Review of nanobody variants against a SnoaL-like domain-containing protein

The starting design is a 119-residue nanobody that sits against a SnoaL-like domain-containing protein from Pseudomonadota, covering a helix near the target's N-terminus and a neighbouring acidic loop. All structures and binding effects described here are inferred by computation rather than measured.

Target sequence: MLSRAFAEEFANDWLSAWNDRDIDRILSHYADDVVFHSPRIALVMENDATTVRGKKALQAYWTEALSRARSLFFAIDNVLVGSDAVTILYTNHREEKVAETFIFNEDGEVSLSIAAYGPA

Starting nanobody: EVQLVESGGGVVQPGGSLRLSCAASGFSIIFSSMSWVRQAPGKGPEWVSSIRVNNGEILYADSVKGRFTISRDNSKNTLYLQMNSLRPEDTALYYCAKENLSRKTFEYSSQGTLVTVSS

In silico complex, binder last:
Amino acid sequence: MLSRAFAEEFANDWLSAWNDRDIDRILSHYADDVVFHSPRIALVMENDATTVRGKKALQAYWTEALSRARSLFFAIDNVLVGSDAVTILYTNHREEKVAETFIFNEDGEVSLSIAAYGPA
Amino acid sequence: EVQLVESGGGVVQPGGSLRLSCAASGFSIIFSSMSWVRQAPGKGPEWVSSIRVNNGEILYADSVKGRFTISRDNSKNTLYLQMNSLRPEDTALYYCAKENLSRKTFEYSSQGTLVTVSS
């Protein structure tokens, strides 16, 4: 079971890193073999992909995403704690509700992440 | 870069107590499994105690259970080992380590802190 202390520290550092646009700090939470799913990948990369695999590819994706989002800001709504997972509920700079779920490996790094968007 | 600096060792009589500290830099200890390892003269490394990253589970080697207490202060980024009821067999170089459980490896400084328990 993940502790609530770990989940809250992770969520705070993760959001702070995004709001600082600090890609290295964001990526410090992720395993080298991470898999990331999002419906927004296709829009940012201008293709039909829904998945990014590996920390290096994730860095490239987020670099492009940040170049397109000049006013990025995430406001935390809640942190939900699972057995090996954290879900961060947040509102982004476009006022969209996002549920982002993170699965952690035994080293406390994100091995799988899924972003899901609510209606505007 | 990961850096770990141990302190608090010394010479103590059997039955005495010491508290070891391990100041970490280059990473936050709340996001890592942390452990204490010791090496007695002429012996290989012996795991002593760990705190697991995800659930905070604390584990001890059978040889130290009930006498040693591992803890951490996340605001100071520091790991501790409180050692009570010390025995001559506890004499060793003590060092803290950042665990990598998937690779089954440890990352640590080479210095450590010496604990000597003698009459």

Residues are numbered sequentially along each chain, without an antibody numbering scheme. The binder's Phe31 lies against target Phe6, Glu9, Phe10, Asp13 and His29, with its neighbour Ile30 resting on Glu9. Binder Val53 meets target Phe6, Asp107 and Gly108, while binder Asn54 touches Leu2 and hydrogen bonds to the target backbone at Ser3 and Asn105. From the third binding loop, Leu101 and Ser102 hydrogen bond to target Asp107, and Arg103 forms a salt bridge with target Asp32. Each variant is compared with the parent sequence, meaning the best design up to that point.

In the Val53Gly and Asn100Tyr variant, the predicted bond with the target is far weaker than in the parent sequence. No reliable placement emerges, so the new contacts are unknown. Glycine removes the side chain that met target Phe6, Asp107 and Gly108, while tyrosine adds bulk where asparagine only brushed Asp107. Either change could be responsible, and neither is kept.

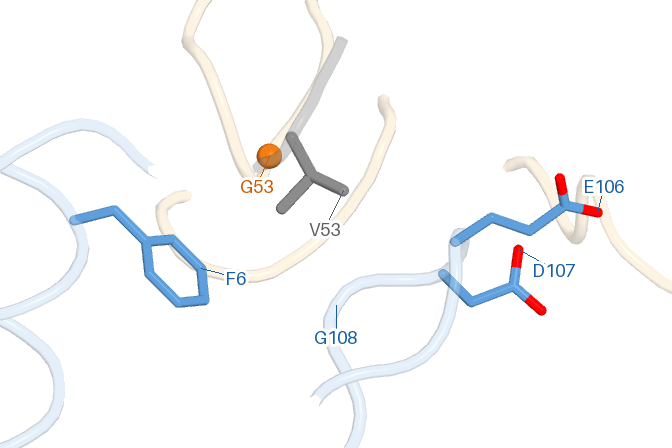
Val53Gly is shown with the old side chain in gray, the new residue in orange, and target Phe6, Glu106, Asp107 and Gly108 in blue. The close-ups each come from a single predicted structure, whose polar contacts are dashed; the discussion ignores those that don't recur across predictions.

Ile30Phe against the parent sequence is roughly a tie in predicted binding. The ring reaches target Ala5 and Phe6 as well as Glu9, but elsewhere binder Arg103 loses its salt bridge to Asp32. The gain and the loss may offset each other, and the parent sequence keeps isoleucine.

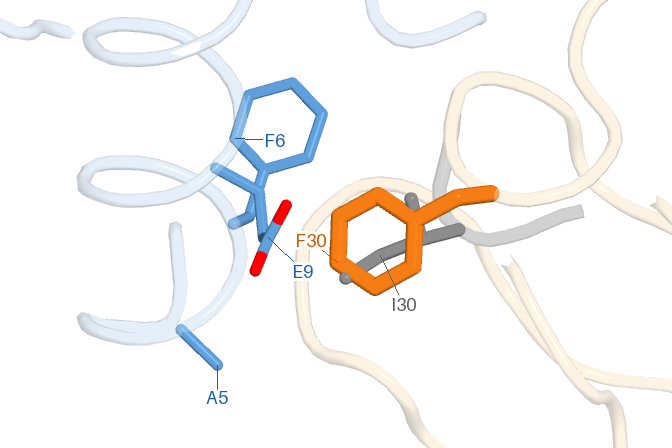
Ile30Phe is shown beside target Ala5, Phe6 and Glu9.

Put simply, Phe31Ser with Glu99Gly is expected to make this binder stick far less tightly. The variant finds no dependable position on the target. Serine cannot cover the surface that phenylalanine occupied around target Phe6, Phe10 and His29, which is a plausible cause. Binder Glu99 only grazed Asp107, but a glycine there might loosen the binding loop, so the blame cannot be assigned. Both changes are dropped.

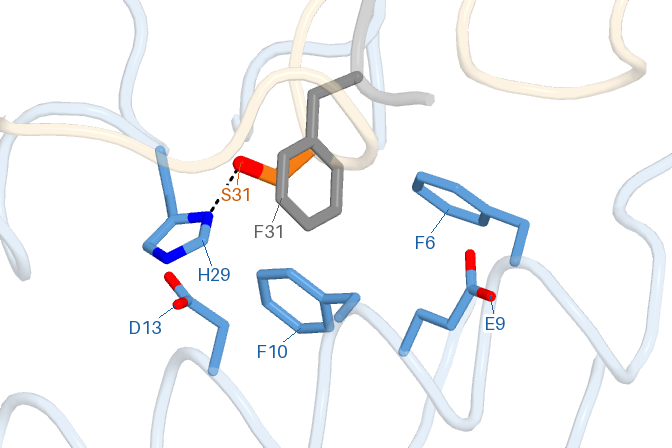
Phe31Ser is shown among target Phe6, Glu9, Phe10, Asp13 and His29.

Binding is next computed for Ser28Arg with Ser102Asn, and the pair helps. Binder Ser28 had no lasting contact, whereas arginine forms salt bridges with Glu9 and Asp13 on the target helix. Asn102 preserves the hydrogen bonding that serine had with target Asp107. Elsewhere, binder Asn100 settles against Asp107, and Arg103 pairs with target Glu109, although it also nears the like-charged target Lys55. Better charge matching on an acidic surface probably contributes, but the changes are not separated. Both enter the parent sequence.

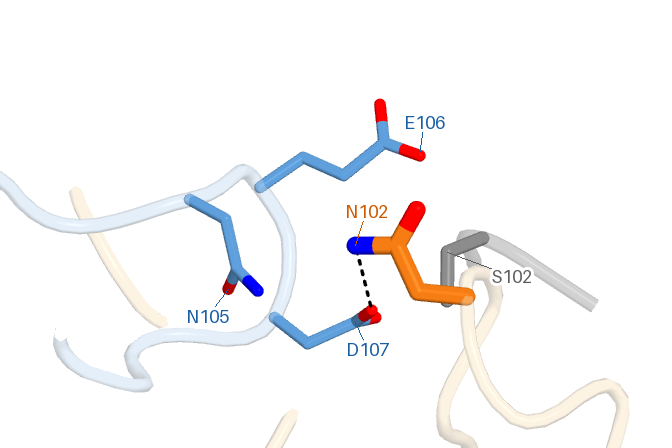
Ser102Asn is shown next to target Asn105, Glu106 and Asp107.

In silico, the Arg52Glu variant's affinity declines sharply relative to the parent sequence. Binder Arg52 hydrogen bonded to the backbone of target Glu106, and with glutamate the complex has no trustworthy arrangement. The likely reason is that glutamate cannot donate that bond and brings negative charge toward target Glu106 and Asp107. Arginine stays.

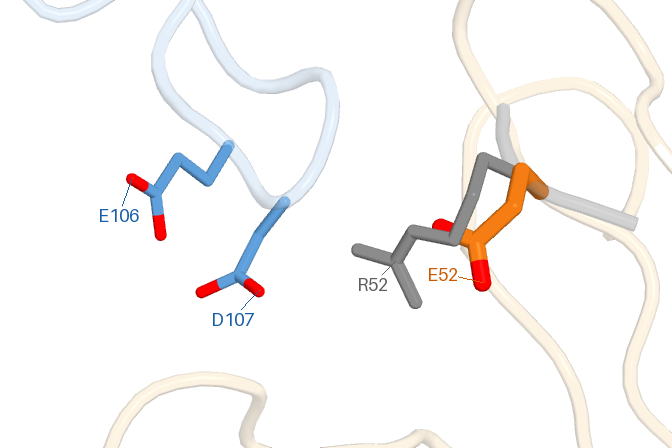
Arg52Glu is shown near target Glu106 and Asp107.

Given Asn102Ile, binding is expected to be greatly diminished. Asparagine hydrogen bonded to target Asp107 through both backbone and side chain, while the isoleucine variant cannot be placed with confidence. A branched, nonpolar side chain presumably suits this charged loop poorly, since it offers the carboxylate no partner. The change is set aside.

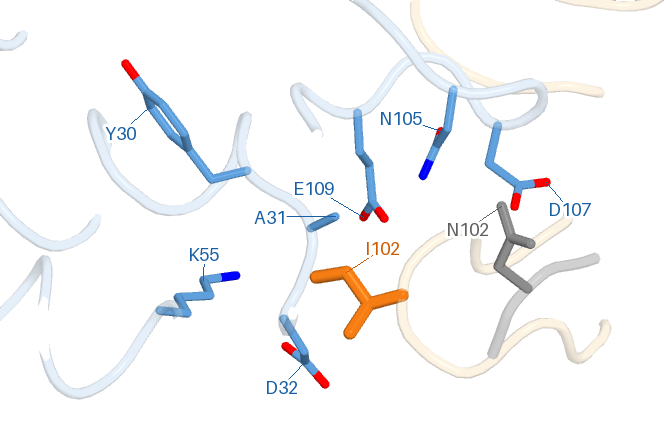
Asn102Ile is laid onto the earlier design's pose, with target residues including Asp32, Asn105, Asp107 and Glu109.

In the Ile30Gln variant, the modelled hold on the target is weaker than in the parent sequence. Isoleucine, which in this parent rests on target Phe6 and Glu9, gives way to an amide that hydrogen bonds to Glu9. Binder Arg28 loses its salt bridge to Glu9, gains a hydrogen bond to the target's Ser28 and approaches the target's positive Arg25. Binder Phe31 and Val53 also lose contact with Phe6 and Gly108, respectively. The new polar bonds seem not to repay the disturbed packing, and isoleucine remains.

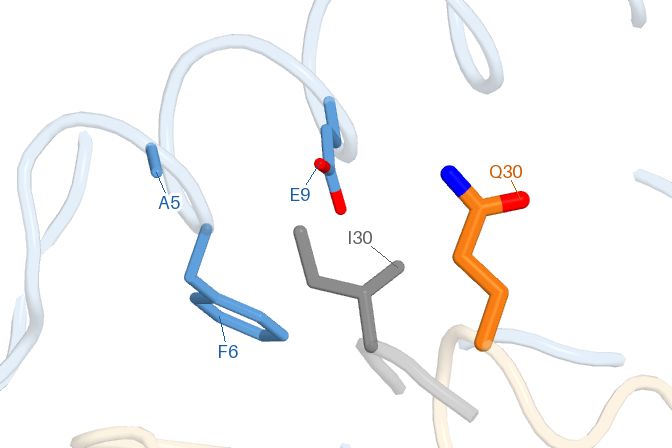
Ile30Gln is shown alongside target Ala5, Phe6 and Glu9.

Asn54Ser with Glu99His versus the parent sequence gives the predicted advantage to the parent. Serine keeps the backbone pairing with target Ser3 but gives up asparagine's contact with Leu2 and its hydrogen bonds to the Asn105 and Gly108 backbone. Binder His99 loses the faint contact that glutamate had with Asp107. The more visible loss is at position 54, though either change may matter, and neither is carried forward.

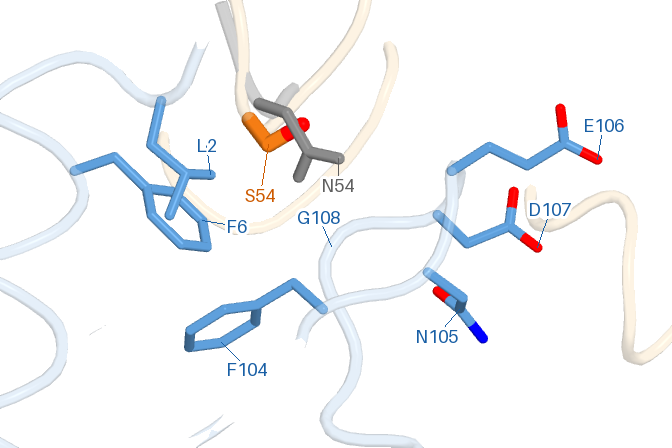
Asn54Ser is shown with target Leu2, Phe6 and the stretch from Phe104 to Gly108.

In plain terms, Asn54Trp with Asn102Asp is predicted to make the binder cling much less tightly. No convincing complex results. Tryptophan may be too large for the space between target Leu2 and Asn105, and aspartate puts a negative charge where asparagine hydrogen bonded to the negative Asp107. Either could account for the result, and the parent sequence stands.

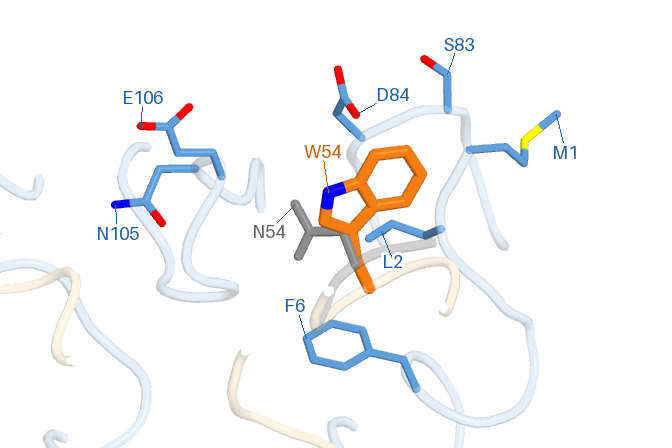
Asn54Trp is laid onto the earlier design's pose, with target residues including Met1, Leu2, Phe6, Asn105 and Glu106.

When binding is computed for Ile30Phe with Asn54Met, the combination helps. Phe30 covers target Phe6 and Glu9 as isoleucine did. Met54 gives up the hydrogen bonds to target Asn105 and Gly108, keeps the backbone pairing with Ser3, and nestles among Leu2, Phe6, Phe104, Glu106 and Gly108. Elsewhere, binder Asn100 leaves Asp107, and Arg103 moves away from both target Asp32 and Lys55. Because Ile30Phe alone was neutral, the flexible methionine filling a largely nonpolar pocket is the likelier source of the gain, although that earlier comparison used a different parent. Both changes are kept.

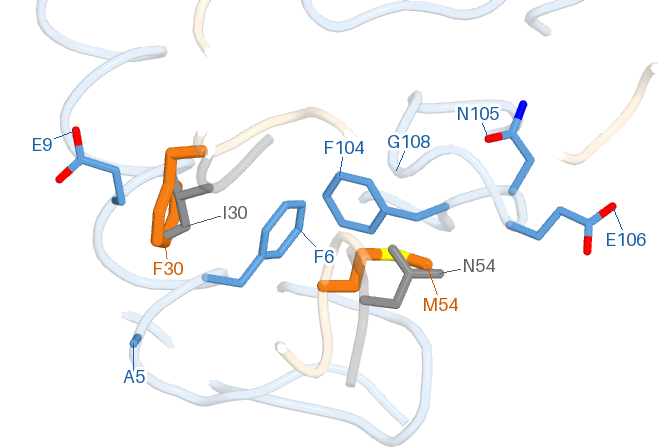
Asn54Met and Ile30Phe are shown with target residues including Ala5, Phe6, Glu9, Phe104 and Gly108.

The computed affinity of the Phe30His and Met54Leu variant falls below that of the parent sequence. Histidine leaves target Phe6 and only skims Glu9. Leucine touches the same pocket residues as methionine, but with less backbone hydrogen bonding to target Ser3. Binder Val53 also loses Gly108, and Arg28 sits close to target Arg25. Poorer coverage of the helix may matter, as may leucine's branched shape. Neither change is retained.

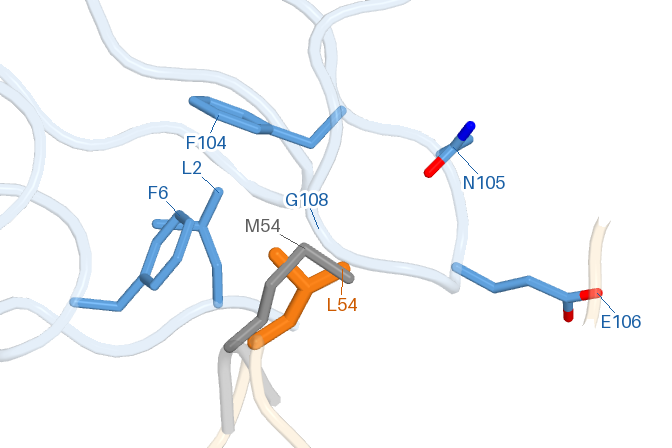
Met54Leu is shown among target Leu2, Phe6, Phe104, Asn105, Glu106 and Gly108.

Given Asn55Ile and Asn102His, the expectation is diminished binding. Binder Ile55 lies against target Met1 and Leu2, which asparagine hardly reached. His102 keeps a hydrogen bond to target Asp107, while its backbone bond shifts to Glu106, against which it also rests. These contacts do not explain the decline, and the parent sequence is unchanged.

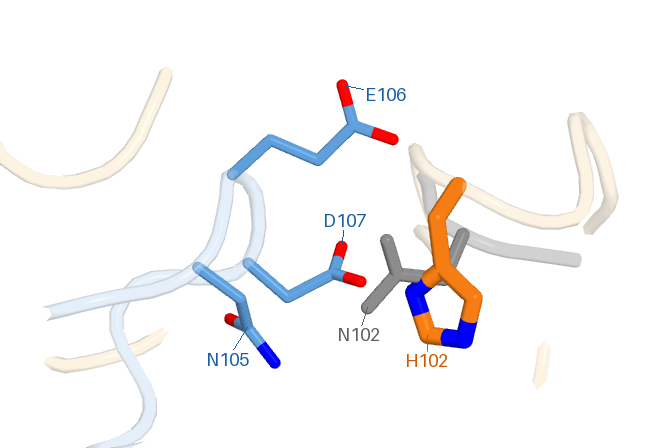
Asn102His is shown beside target Asn105, Glu106 and Asp107.

Comparing Asn102Arg with the parent sequence, the predicted advantage goes to the variant. Asparagine engaged only target Asp107. Arginine gives up the side-chain bond to that residue, but makes backbone hydrogen bonds to Glu106 and Asp107, lies along Asn105 and Glu106, and reaches target Asp33 for a salt bridge. Its length and positive charge appear well matched to these acidic loops, and Arg102 joins the parent sequence.

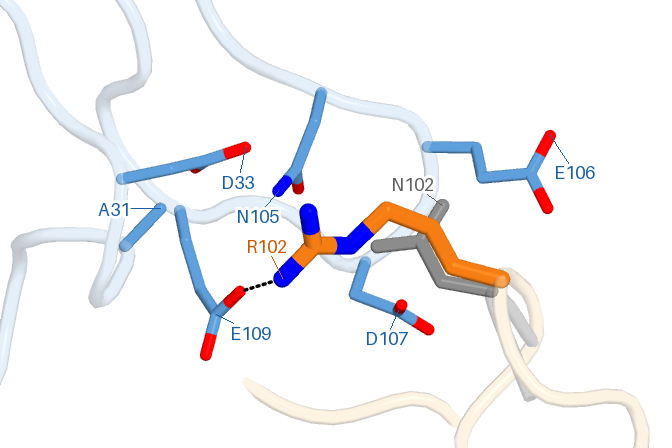
Asn102Arg is shown with target Ala31, Asp33, Asn105, Glu106, Asp107 and Glu109.

Put simply, Arg28Tyr makes the modelled binder stick less tightly. In this parent, arginine forms a salt bridge with target Asp13 while lying near target Arg25, whereas tyrosine makes only glancing contact with Asp13. The salt bridge is apparently worth more than relief from the nearby like charge, so arginine is retained.

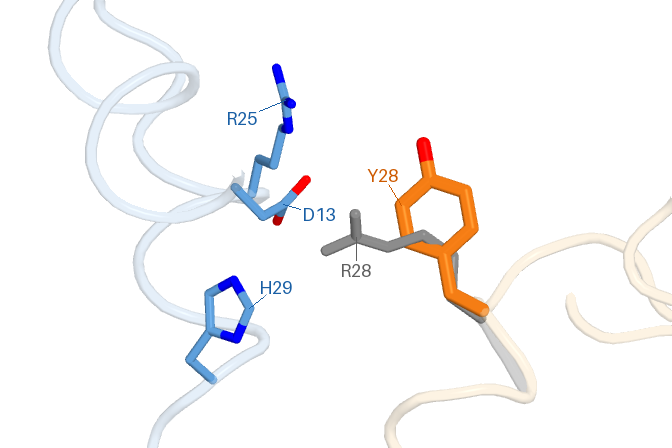
Arg28Tyr is shown near target Asp13, Arg25 and His29.

Binding is modelled for Phe30Lys with Met54Val, and together they hurt it severely. The binder's position becomes too uncertain to read contacts from. Lysine puts a charge where a ring lay against target Phe6, and valine is probably too short to follow methionine toward target Phe104. Any attraction between lysine and target Glu9 seems insufficient to compensate, and both changes are discarded.

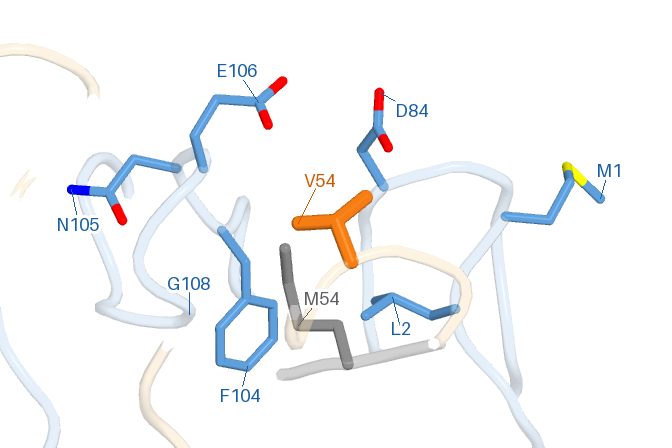
Met54Val is shown with target residues including Leu2, Phe104, Asn105, Glu106 and Gly108.

In silico, the affinity of the Val53Ala and Met54His variant drops far below that of the parent sequence. Alanine scarcely reaches target Phe6 and Asp107 and loses Gly108. Histidine holds the backbone pairing with target Ser3 and touches Phe6 and Glu106, but no longer meets Leu2, Phe104 or Gly108. Thinner packing at these adjacent positions is the probable cause, and neither change is adopted.

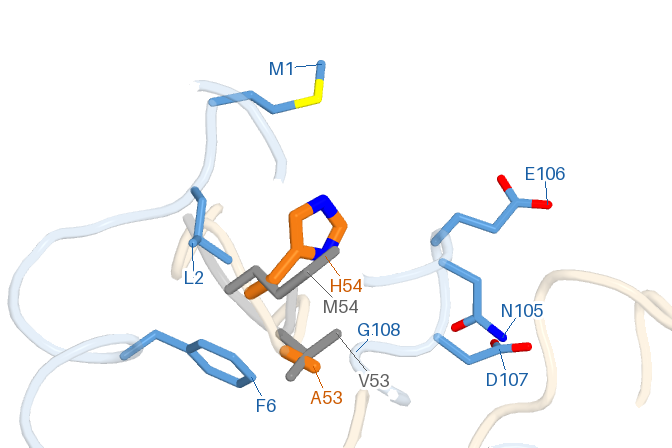
Met54His and Val53Ala are shown with target Met1, Leu2, Phe6 and the stretch from Asn105 to Gly108.

With Asn55Ser and Arg102Tyr, expected binding is much diminished. Binder Ser55 remains at the margin of the target's N-terminus, as asparagine was. Tyr102 loses the salt bridge to target Asp33 and the backbone hydrogen bonds, and merely brushes Glu106 and Asp107. The contacts point toward position 102, though the pair is not separated, and the parent sequence is kept.

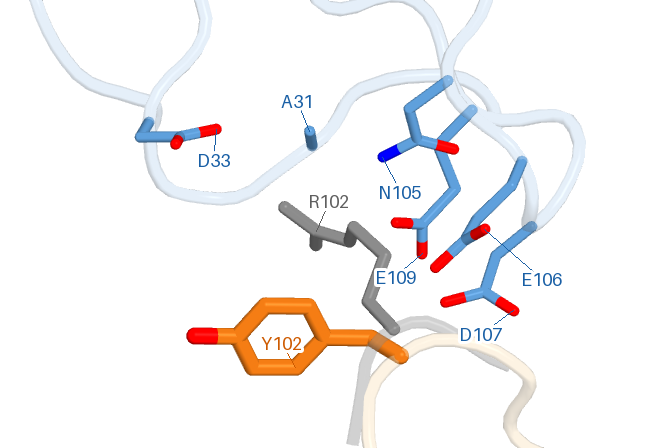
Arg102Tyr is shown with target Ala31, Asp33, Asn105, Glu106, Asp107 and Glu109.

The best design in the series carries Ser28Arg, Ile30Phe, Asn54Met and Ser102Arg. It is predicted to bind far better than the starting design, and its interface is modelled with confidence.

Final nanobody: EVQLVESGGGVVQPGGSLRLSCAASGFRIFFSSMSWVRQAPGKGPEWVSSIRVMNGEILYADSVKGRFTISRDNSKNTLYLQMNSLRPEDTALYYCAKENLRRKTFEYSSQGTLVTVSS

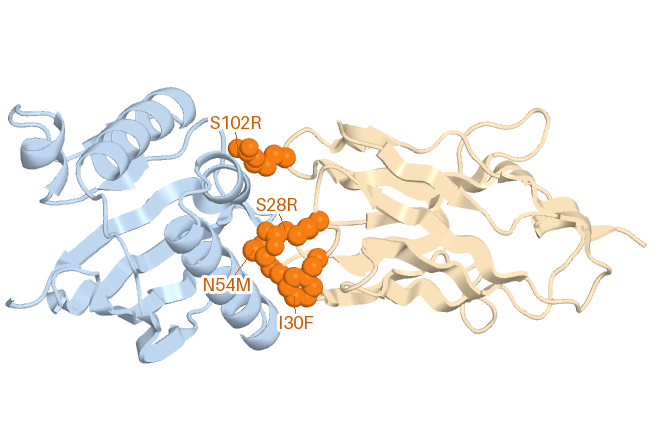
The whole final complex is shown with the target in pale blue, the binder in pale orange, and the side chains that differ from the start as orange spheres.

The predictions favor a binder with a nonpolar centre around target Phe6 and positive charges on either side. That centre consists of phenylalanine or isoleucine at binder position 30, Phe31 on the helix, Val53 beside target Gly108, and a long, flexible Met54 that reaches target Phe104 while its backbone pairs with Ser3. Support for positions 31, 53 and 54 comes from paired changes, so their individual weight is less certain. Around the centre, single changes favor binder Arg28 facing Asp13, Arg52 at the Glu106 backbone, and Arg102 reaching Asp33, while the backbone of binder residues 101 and 102 holds the acidic loop. The predictions argue against acidic side chains facing target Glu106 and Asp107, a polar residue at binder position 30, and isoleucine at 102. More tentatively, they also disfavor shrinking positions 31 or 53, and placing a short or bulky aromatic side chain at 54.